Engineer: The binder covers a patch of the molybdenum cofactor biosynthesis bifunctional protein where helical leucines and prolines lie between a charged loop and a glycine-rich one.

The target sequence is: MSQEQQAAVITVSDRSAAGHREDLSGPLAVQLLTDRGWRCRTAVVPDEVADIRAAVRAEVARGARLVVTSGGTGVSPRDVTPEAMDGLFDKELPGVADALRRRGESATAHALLSRGRAGTAGGAFVVNLPGSPGGVRDGIPLVAMLAEHVLDQLGGEDHA

The starting minibinder, 94 residues long, is: MSEEELEKLILKLFFEFQVKLSRDESYGLNEENFYKFVKEFIEEEEELKEYEFTEEVLKLAFKYIKHYYENYDGDDDKDDELFDEVIELLLENQ

Predicted structure:
């Protein structure tokens, strides 16, 4: 069993962290990653920089090779997920974030307002997704496909 | 059943519909598919049979799921408002 298949889905939502109405996007992300062979852990955190950063670091420390956040990527005063990534990435992958926005744009122009980021951190691929099920549906197939390539590069493995 | 229990069943319905949308590329987000899905879901959920899913309820529920699914980076007051309206209407139709 390779650790390459360990993922974490972190829901960033004040509402979900407070125990209000159940989040549907995080569980959708888990289902779509599980369909693609990932074993998933989940976490829910409020829209706080310190909590988001700590959750991402904790999942990387537990061996997650893919960490997906869902929520907190817009322009609301409470949206701070991109800021939680400051100082976290070993290498930022802005093209991944751009591609995710373009996929969302085909469904709604509101995708252009997403400030989500992507990069490598501590041997893992870390990606911010929007909080909507549509954003998760659009994003996970691309993220999962790229994760194999990113993790191969991080491991330095030869390909025939 | 309690209002909280009704809300959980309705969220389960919406979640299962979203999963079907996400797994089947030929299955579109439209009223025909949603209404058929709801009718099949109700047939398997004994506790929902005491509620009448009128055309008005179905249209409102579809408006909710379409907005929630397409509201790319917001899961805000409008989503909550629409969901609450669905629940209120179901409780009136009990």
């Amino acid at each position: 069993m390779s650790q390459e298949q360990q993922a974490a889905v972190i829901t960033v939502s004040d509402r979900s962290a407070a125990g209000h109405r159940e989040d549907l996007s995080g569980p959708l992300a888990v289902q779509l990653l599980t369909d693609r062979g990932w074993r998933c852990r989940t976490a829910v955190v409020p829209d706080e920089v310190a909590d988001i950063r700590a959750a991402v670091r904790a999942e990387v420390a537990r061996g997650a090779r893919l960490v997906v956040t869902s929520g907190g990527t817009g322009v609301s005063p409470r949206d701070v997920t991109p800021e939680a990534m400051d100082g976290l990435f070993d290498k930022e992958l802005p093209g991944v974030a751009d591609a995710l926005r373009r996929r969302g744009e085909s469904a709604t122009a509101h995708a252009l307002l997403s400030r989500g980021r992507a990069g490598t951190a501590g041997g893992a691929f870390v990606v911010n997704l929007p909080g909507s099920p549509g954003g998760v549906r659009d994003g996970i197939p691309l993220v999962a496909m790229l994760a194999e390539h990113v993790l191969d590069q991080l491991g330095g493995e030869d390909h025939a | 059943m309690s209002e909280e229990e009704l809300e959980k069943l309705i969220l389960k319905l919406f979640f299962e519909f979203q999963v079907k949308l996400s797994r089947d590329e030929s299955y579109g987000l439209n009223e025909e598919n949603f209404y058929k899905f709801v009718k099949e879901f109700i047939e398997e959920e004994e506790e929902l049979k005491e509620y009448e899913f009128t055309e008005e309820v179905l249209k409102l529920a579809f408006k909710y799921i379409k907005h929630y699914y397409e509201n790319y980076d917001g899961d805000d007051d409008k989503d909550d408002e629409l969901f609450d309206e669905v629940i209120e209407l179901l409780l009136e139709n009990q």

Analyst: Its first helix lies across target Leu24, Pro27 and Leu28, its fourth meets Pro133, and its fifth offers aspartates to Arg15 and Arg21. All structures and outcomes here are computed, with no experiment behind them.

Engineer: The first round changes binder lysine 8 to methionine, phenylalanine 14 to serine, tyrosine 69 to alanine and aspartate 73 to glycine. Tyr69 rests on target Pro133, Gly134 and Arg137. Does this weaken binding?

Analyst: Yes, predicted binding is far weaker. Ala69 keeps the backbone hydrogen bond to target Gly134 but loses the ring's packing, a plausible cause among these changes.

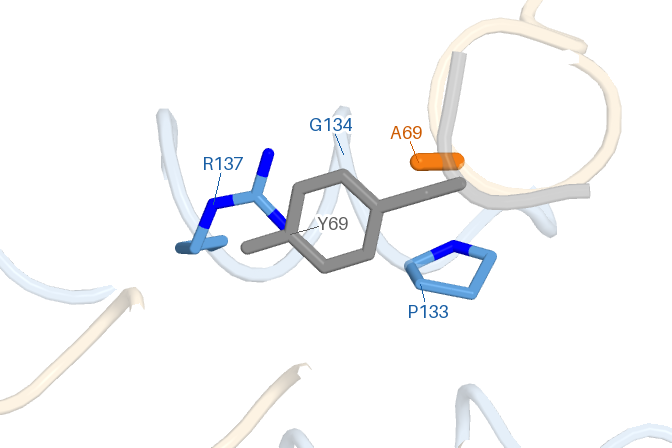
Tyrosine 69 to alanine, with the old side chain gray, the new orange, and target Pro133, Gly134 and Arg137 blue. Dashes in these pictures mark polar contacts in a single prediction; the text goes by what most predictions agree on, which may be fewer bonds.

Engineer: From the start again: glutamate 7 to lysine, serine 22 to tyrosine, glutamate 70 to asparagine and aspartate 73 to asparagine. Ser22 touches target Leu32 and Arg137. Which way does binding move?

Analyst: Downward, in the prediction. Tyr22 and Asn73 hydrogen-bond to target Arg36 and Thr73 respectively, but binder Phe83 and Asp84 let go of target Arg21, which may cost more.

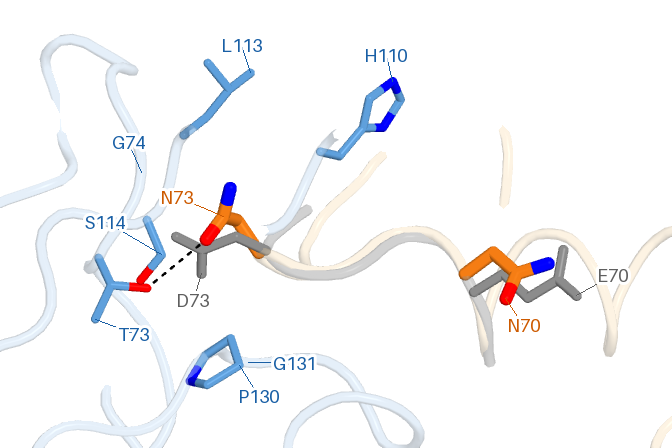
Aspartate 73 to asparagine and glutamate 70 to asparagine, with target Thr73, His110 and Ser114.

Engineer: Take aspartate 76 to glutamate, aspartate 80 to proline and phenylalanine 83 to aspartate. Asp80 forms salt bridges with target Arg15 and Arg21, and Phe83 leans on that Arg21. Is binding more or less avid?

Analyst: Far less, as modelled, and no reliable pose emerges. Proline removes a charge that suits those arginines and may also distort the fifth helix.

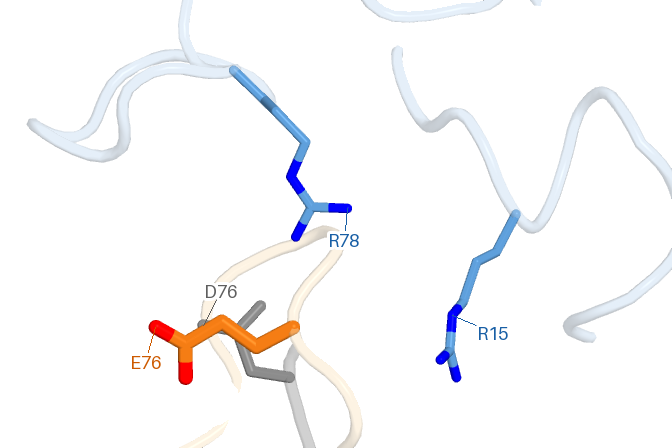
Aspartate 76 to glutamate, with target Arg15 and Arg78.

Engineer: Next come leucine 11 to asparagine, tyrosine 72 to glycine, glycine 74 to arginine and aspartate 79 to leucine. Leu11 contacts target Arg21 and Leu24, while Tyr72 nestles around target His110 and Pro130. Is the effect positive, negative or null?

Analyst: Positive for predicted affinity, so this becomes the baseline. Asn11 and Gly72 only graze the target, but the pose shifts: binder Gln18 hydrogen-bonds to target Leu24's backbone, and binder Ser22 reaches Leu28. Removing the bulky tyrosine may let the binder resettle.

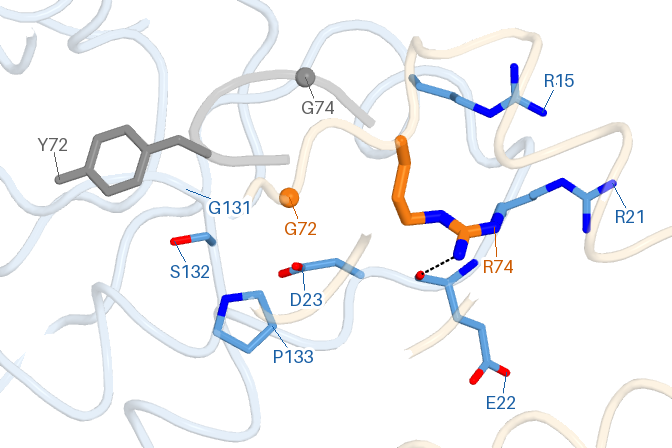
Tyrosine 72 to glycine and glycine 74 to arginine, with the old binder overlaid on the new pose by target Arg15, Gly131, Ser132 and Pro133.

Engineer: On that baseline: phenylalanine 14 to tyrosine, glutamine 18 to glycine, leucine 21 to phenylalanine and aspartate 75 to leucine. Gln18 touches target Pro133 as well as Leu24. Could this boost binding?

Analyst: No, it is expected to reduce it. Phe21 engages target Arg137, but Gly18 gives up both glutamine contacts, and flexible glycine may loosen the helix.

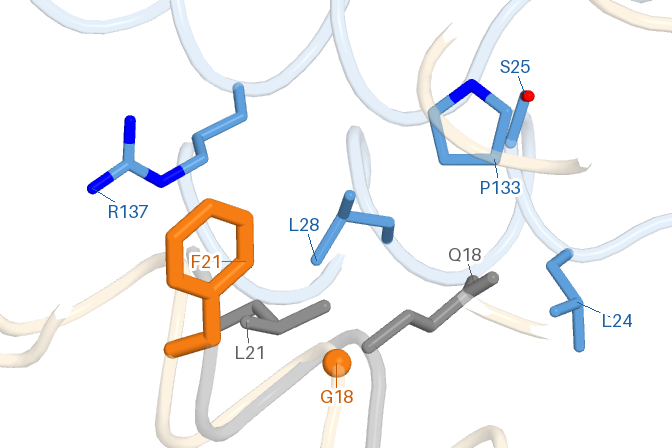
Glutamine 18 to glycine and leucine 21 to phenylalanine, with target Leu24, Pro133 and Arg137.

Engineer: Consider glutamine 18 to alanine, arginine 23 to lysine, tyrosine 69 to methionine and arginine 74 to glycine. Arg23 meets target Gln31 and Asp35, and Tyr69 covers Pro133 and Gly134. Is the binder weaker?

Analyst: No, predicted binding is about the same, and the baseline stays. Lys23 keeps the salt bridge to target Asp35, while Met69 keeps the Pro133 packing and Gly134 backbone bond, so both seem adequate substitutes.

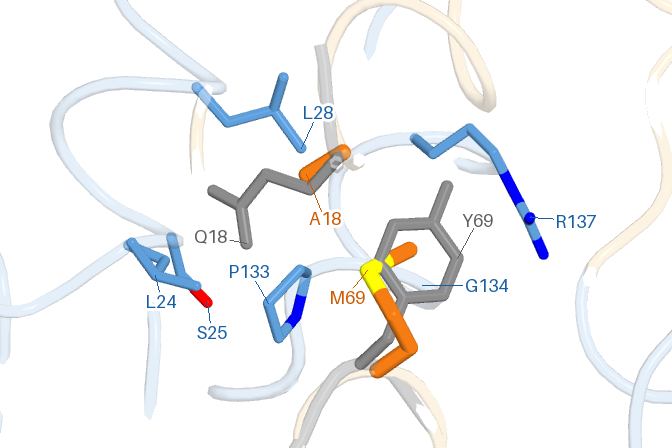
Tyrosine 69 to methionine and glutamine 18 to alanine, with target Leu24, Pro133 and Gly134.

Engineer: Now glutamate 7 to isoleucine, serine 22 to alanine and asparagine 71 to isoleucine. Ser22 sits against target Leu28, Leu32 and Arg137, and Asn71 brushes His110. Which direction does binding take?

Analyst: Computed binding deteriorates. Ala22 and Ile71 keep the same neighbors and Ile7 finds no steady partner, so the contacts leave this unexplained.

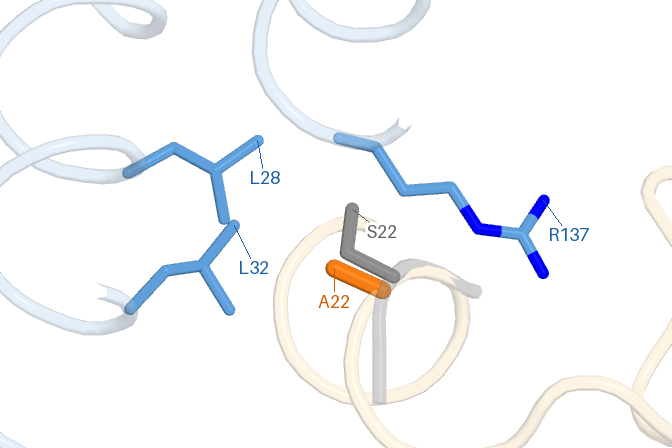
Serine 22 to alanine, with target Leu28, Leu32 and Arg137.

Engineer: This round has asparagine 11 to glycine, phenylalanine 15 to valine, valine 19 to methionine and arginine 74 to tyrosine. Phe15 spans target Leu24, Pro27 and Leu28. Does the variant bind more or less avidly?

Analyst: Far less avidly, by prediction. Val15 reaches only target Leu24, and binder Ser22 loses Leu28 and Leu32. Met19 adds packing on target Leu28 and Gln31, but apparently cannot replace a broad ring over this hydrophobic patch.

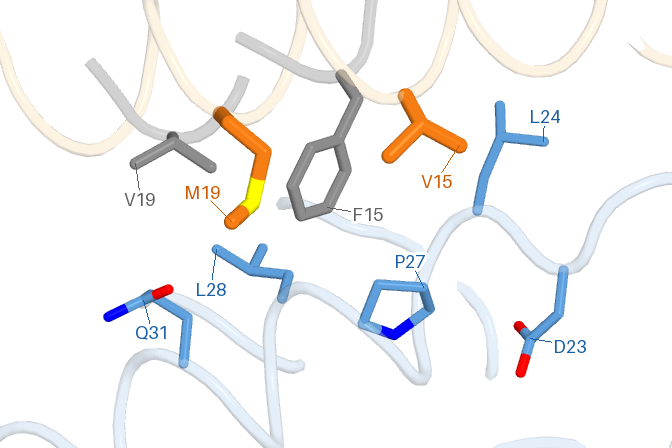
Phenylalanine 15 to valine and valine 19 to methionine, with target Leu24, Pro27, Leu28 and Gln31.

Engineer: Then glutamate 44 to isoleucine, tyrosine 68 to glutamate and asparagine 71 to isoleucine. Tyr68 lies against target Leu24 and Pro133 and hydrogen-bonds to that leucine's backbone. What is the effect on affinity?

Analyst: Strongly negative in the prediction, with no dependable placement. A charge between nonpolar residues is probably a poor substitute for the ring.

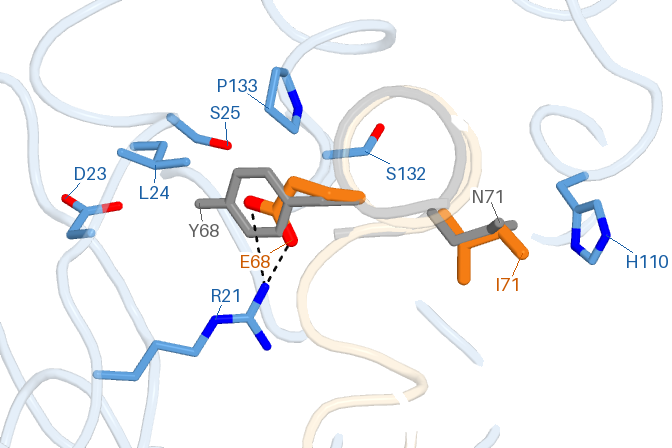
Tyrosine 68 to glutamate and asparagine 71 to isoleucine, with target Leu24, His110 and Pro133.

Engineer: Take asparagine 11 to aspartate, asparagine 71 to leucine and aspartate 84 to glutamate. Asn11 lightly touches target Glu22 and Leu24. Could these strengthen binding?

Analyst: No, modelled binding falls. Asp11 pairs with target Arg21 but sits near the like-charged Glu22, and binder Asp80 loses its own Arg21 bridge. Repulsion and competition may both contribute.

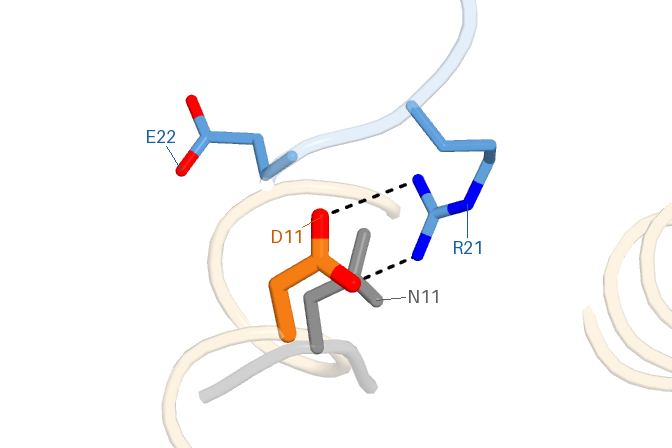
Asparagine 11 to aspartate, with target Arg21 and Glu22.

Engineer: Next are glutamate 7 to isoleucine, glutamine 18 to alanine and tyrosine 69 to methionine. Glu7 has no steady partner, while Gln18 and Tyr69 both touch target Pro133. Does binding weaken?

Analyst: No, it is predicted to be far stronger, and this becomes the baseline. Ile7 packs against target His20, binder Asn11 hydrogen-bonds to the backbone of His20 and Glu22, and binder Tyr64 meets Arg21. A closer grip on that loop probably helps. Each change appeared earlier without a gain, so the combination seems to matter.

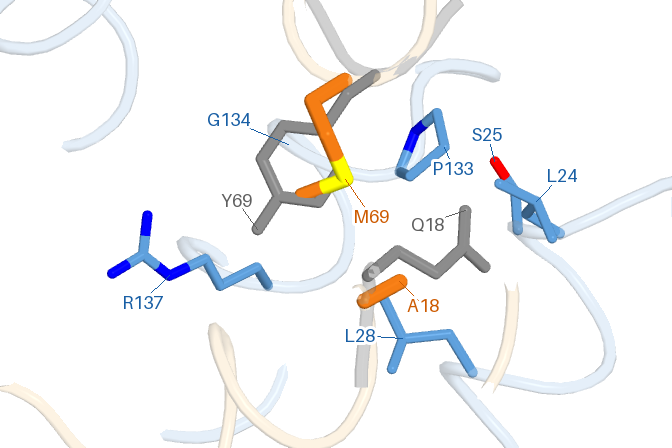
Tyrosine 69 to methionine and glutamine 18 to alanine, with target Leu28, Pro133 and Gly134.

Engineer: From there: isoleucine 7 to glutamate, asparagine 11 to leucine and leucine 79 to aspartate. All three touch that target loop, Leu79 at Arg21. Which way does binding go?

Analyst: Downward, as computed. Glu7 and Asp79 make no lasting contact, and leucine's side chain cannot form Asn11's hydrogen bonds. Binder Tyr64, Tyr68 and Asp76 also lose interactions with target Arg21, suggesting that these contacts support one another.

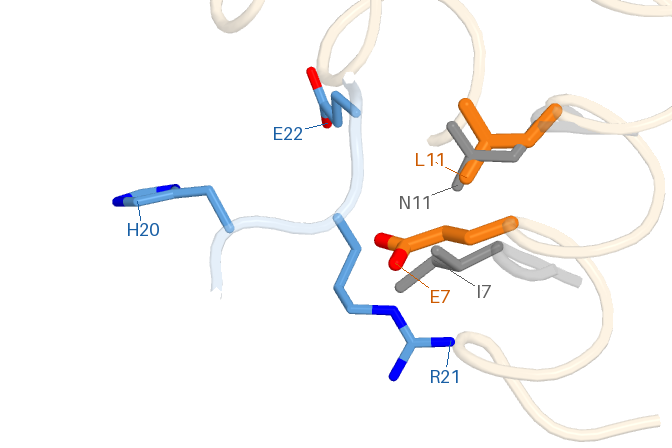
Asparagine 11 to leucine and isoleucine 7 to glutamate, with target His20, Arg21 and Glu22.

Engineer: Consider asparagine 11 to leucine, serine 22 to aspartate, methionine 69 to tyrosine and lysine 78 to glutamate. Asn11 holds the target loop, Ser22 touches Leu32 and Arg137, and Met69 covers Pro133. More avid or less?

Analyst: Far less, in the prediction, with no trustworthy pose to inspect. Tyrosine served at 69 before, so likelier causes are the missing Asn11 bonds and a charge beside target Leu32.

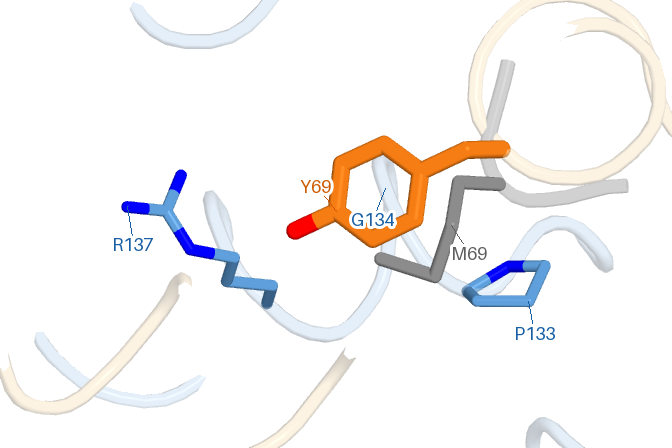
Methionine 69 to tyrosine, with target Pro133, Gly134 and Arg137.

Engineer: Now isoleucine 7 to serine, arginine 23 to serine and glutamate 70 to serine. Ile7 contacts target His20, and Arg23 contacts target Gln31 and Asp35. Positive, negative or null?

Analyst: Strongly negative for predicted affinity. Neither Ser7 nor Ser23 holds the target, probably because serine is too short, and it has no charge to pair with Asp35.

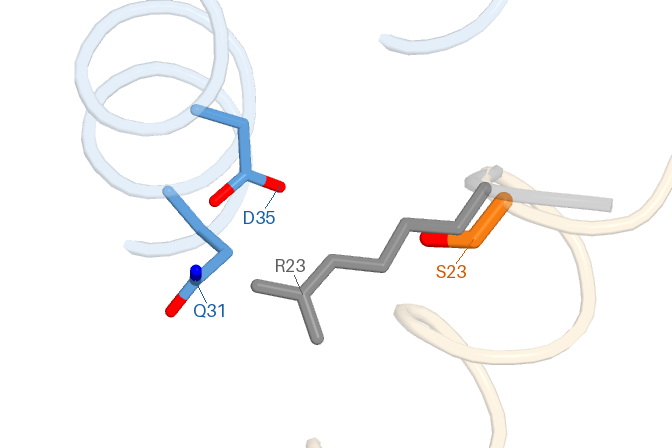
Arginine 23 to serine, with target Gln31 and Asp35.

Engineer: This round has asparagine 11 to serine, methionine 69 to tryptophan, arginine 74 to glycine and lysine 78 to leucine. Asn11 bonds to target His20 and Glu22, and Met69 rests on Pro133. Could binding improve?

Analyst: No, it is expected to decline. Trp69 adds packing on target Gly134 and Arg137, but Ser11 only skims Glu22, and binder Ile7 and Tyr68 lose their loop contacts. Those losses may outweigh the larger ring.

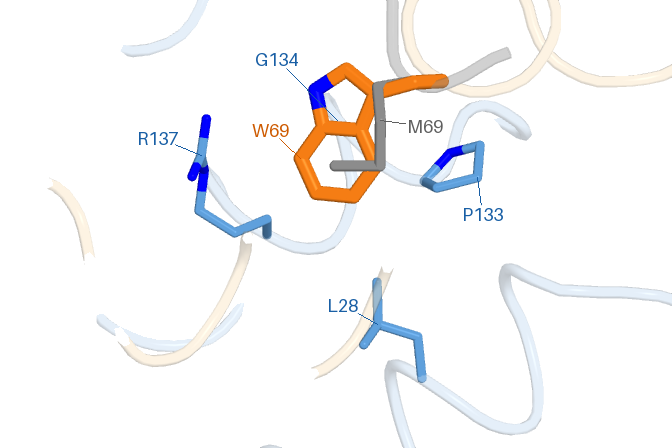
Methionine 69 to tryptophan, with target Pro133, Gly134 and Arg137.

Engineer: Take phenylalanine 14 to alanine, glutamate 70 to proline and aspartate 80 to glutamate. The first two graze target Leu24 and Ser132 respectively, and Asp80 bridges target Arg15 and Arg21. Is binding weaker?

Analyst: Yes, far weaker as modelled. The pose shifts, Pro70 makes a backbone hydrogen bond with target Ser132, and Glu80 forms neither salt bridge. Side-chain length may matter as well as charge, though proline could also disturb the fourth helix.

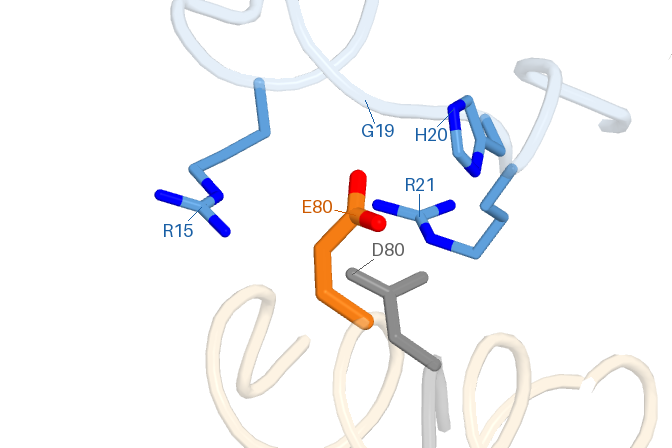
Aspartate 80 to glutamate, with target Arg15, Gly19, His20 and Arg21.

Engineer: Which design is best overall?

Analyst: The one from round eleven, predicted to bind far better than the start. It carries Ile7, Asn11, Ala18, Met69, Gly72, Arg74 and Leu79.

Its sequence is: MSEEELIKLINKLFFEFAVKLSRDESYGLNEENFYKFVKEFIEEEEELKEYEFTEEVLKLAFKYIKHYMENGDRDDDKLDELFDEVIELLLENQ

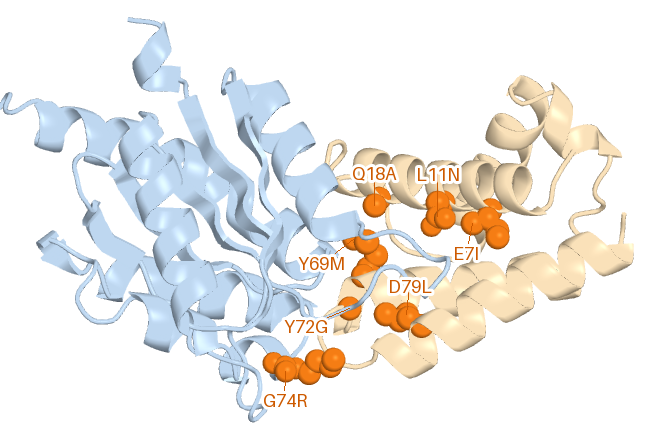
The whole final complex, with the target pale blue, the binder pale orange and side chains that differ from the start as orange spheres.

Engineer: What does this target want from a binder?

Analyst: Changes came in groups, so individual roles are inferred. At the target's charged loop, the predictions favor nonpolar Ile7 and Leu79 against His20 and Arg21, a neutral amide at binder position 11 to bond with the backbone, and binder Asp76 and Asp80 facing the arginines. They favor aromatic Phe15 and Tyr68 over the patch around target Leu24, a substantial side chain such as Met69 on target Pro133, and a positive charge at binder position 23 for target Asp35. Small residues fit at binder Ala18, Ser22 and Gly72. The predictions disfavor acids at binder positions 11, 22 and 68, trimming Phe15 or replacing Asp80, and glycine or proline within the contacting helices.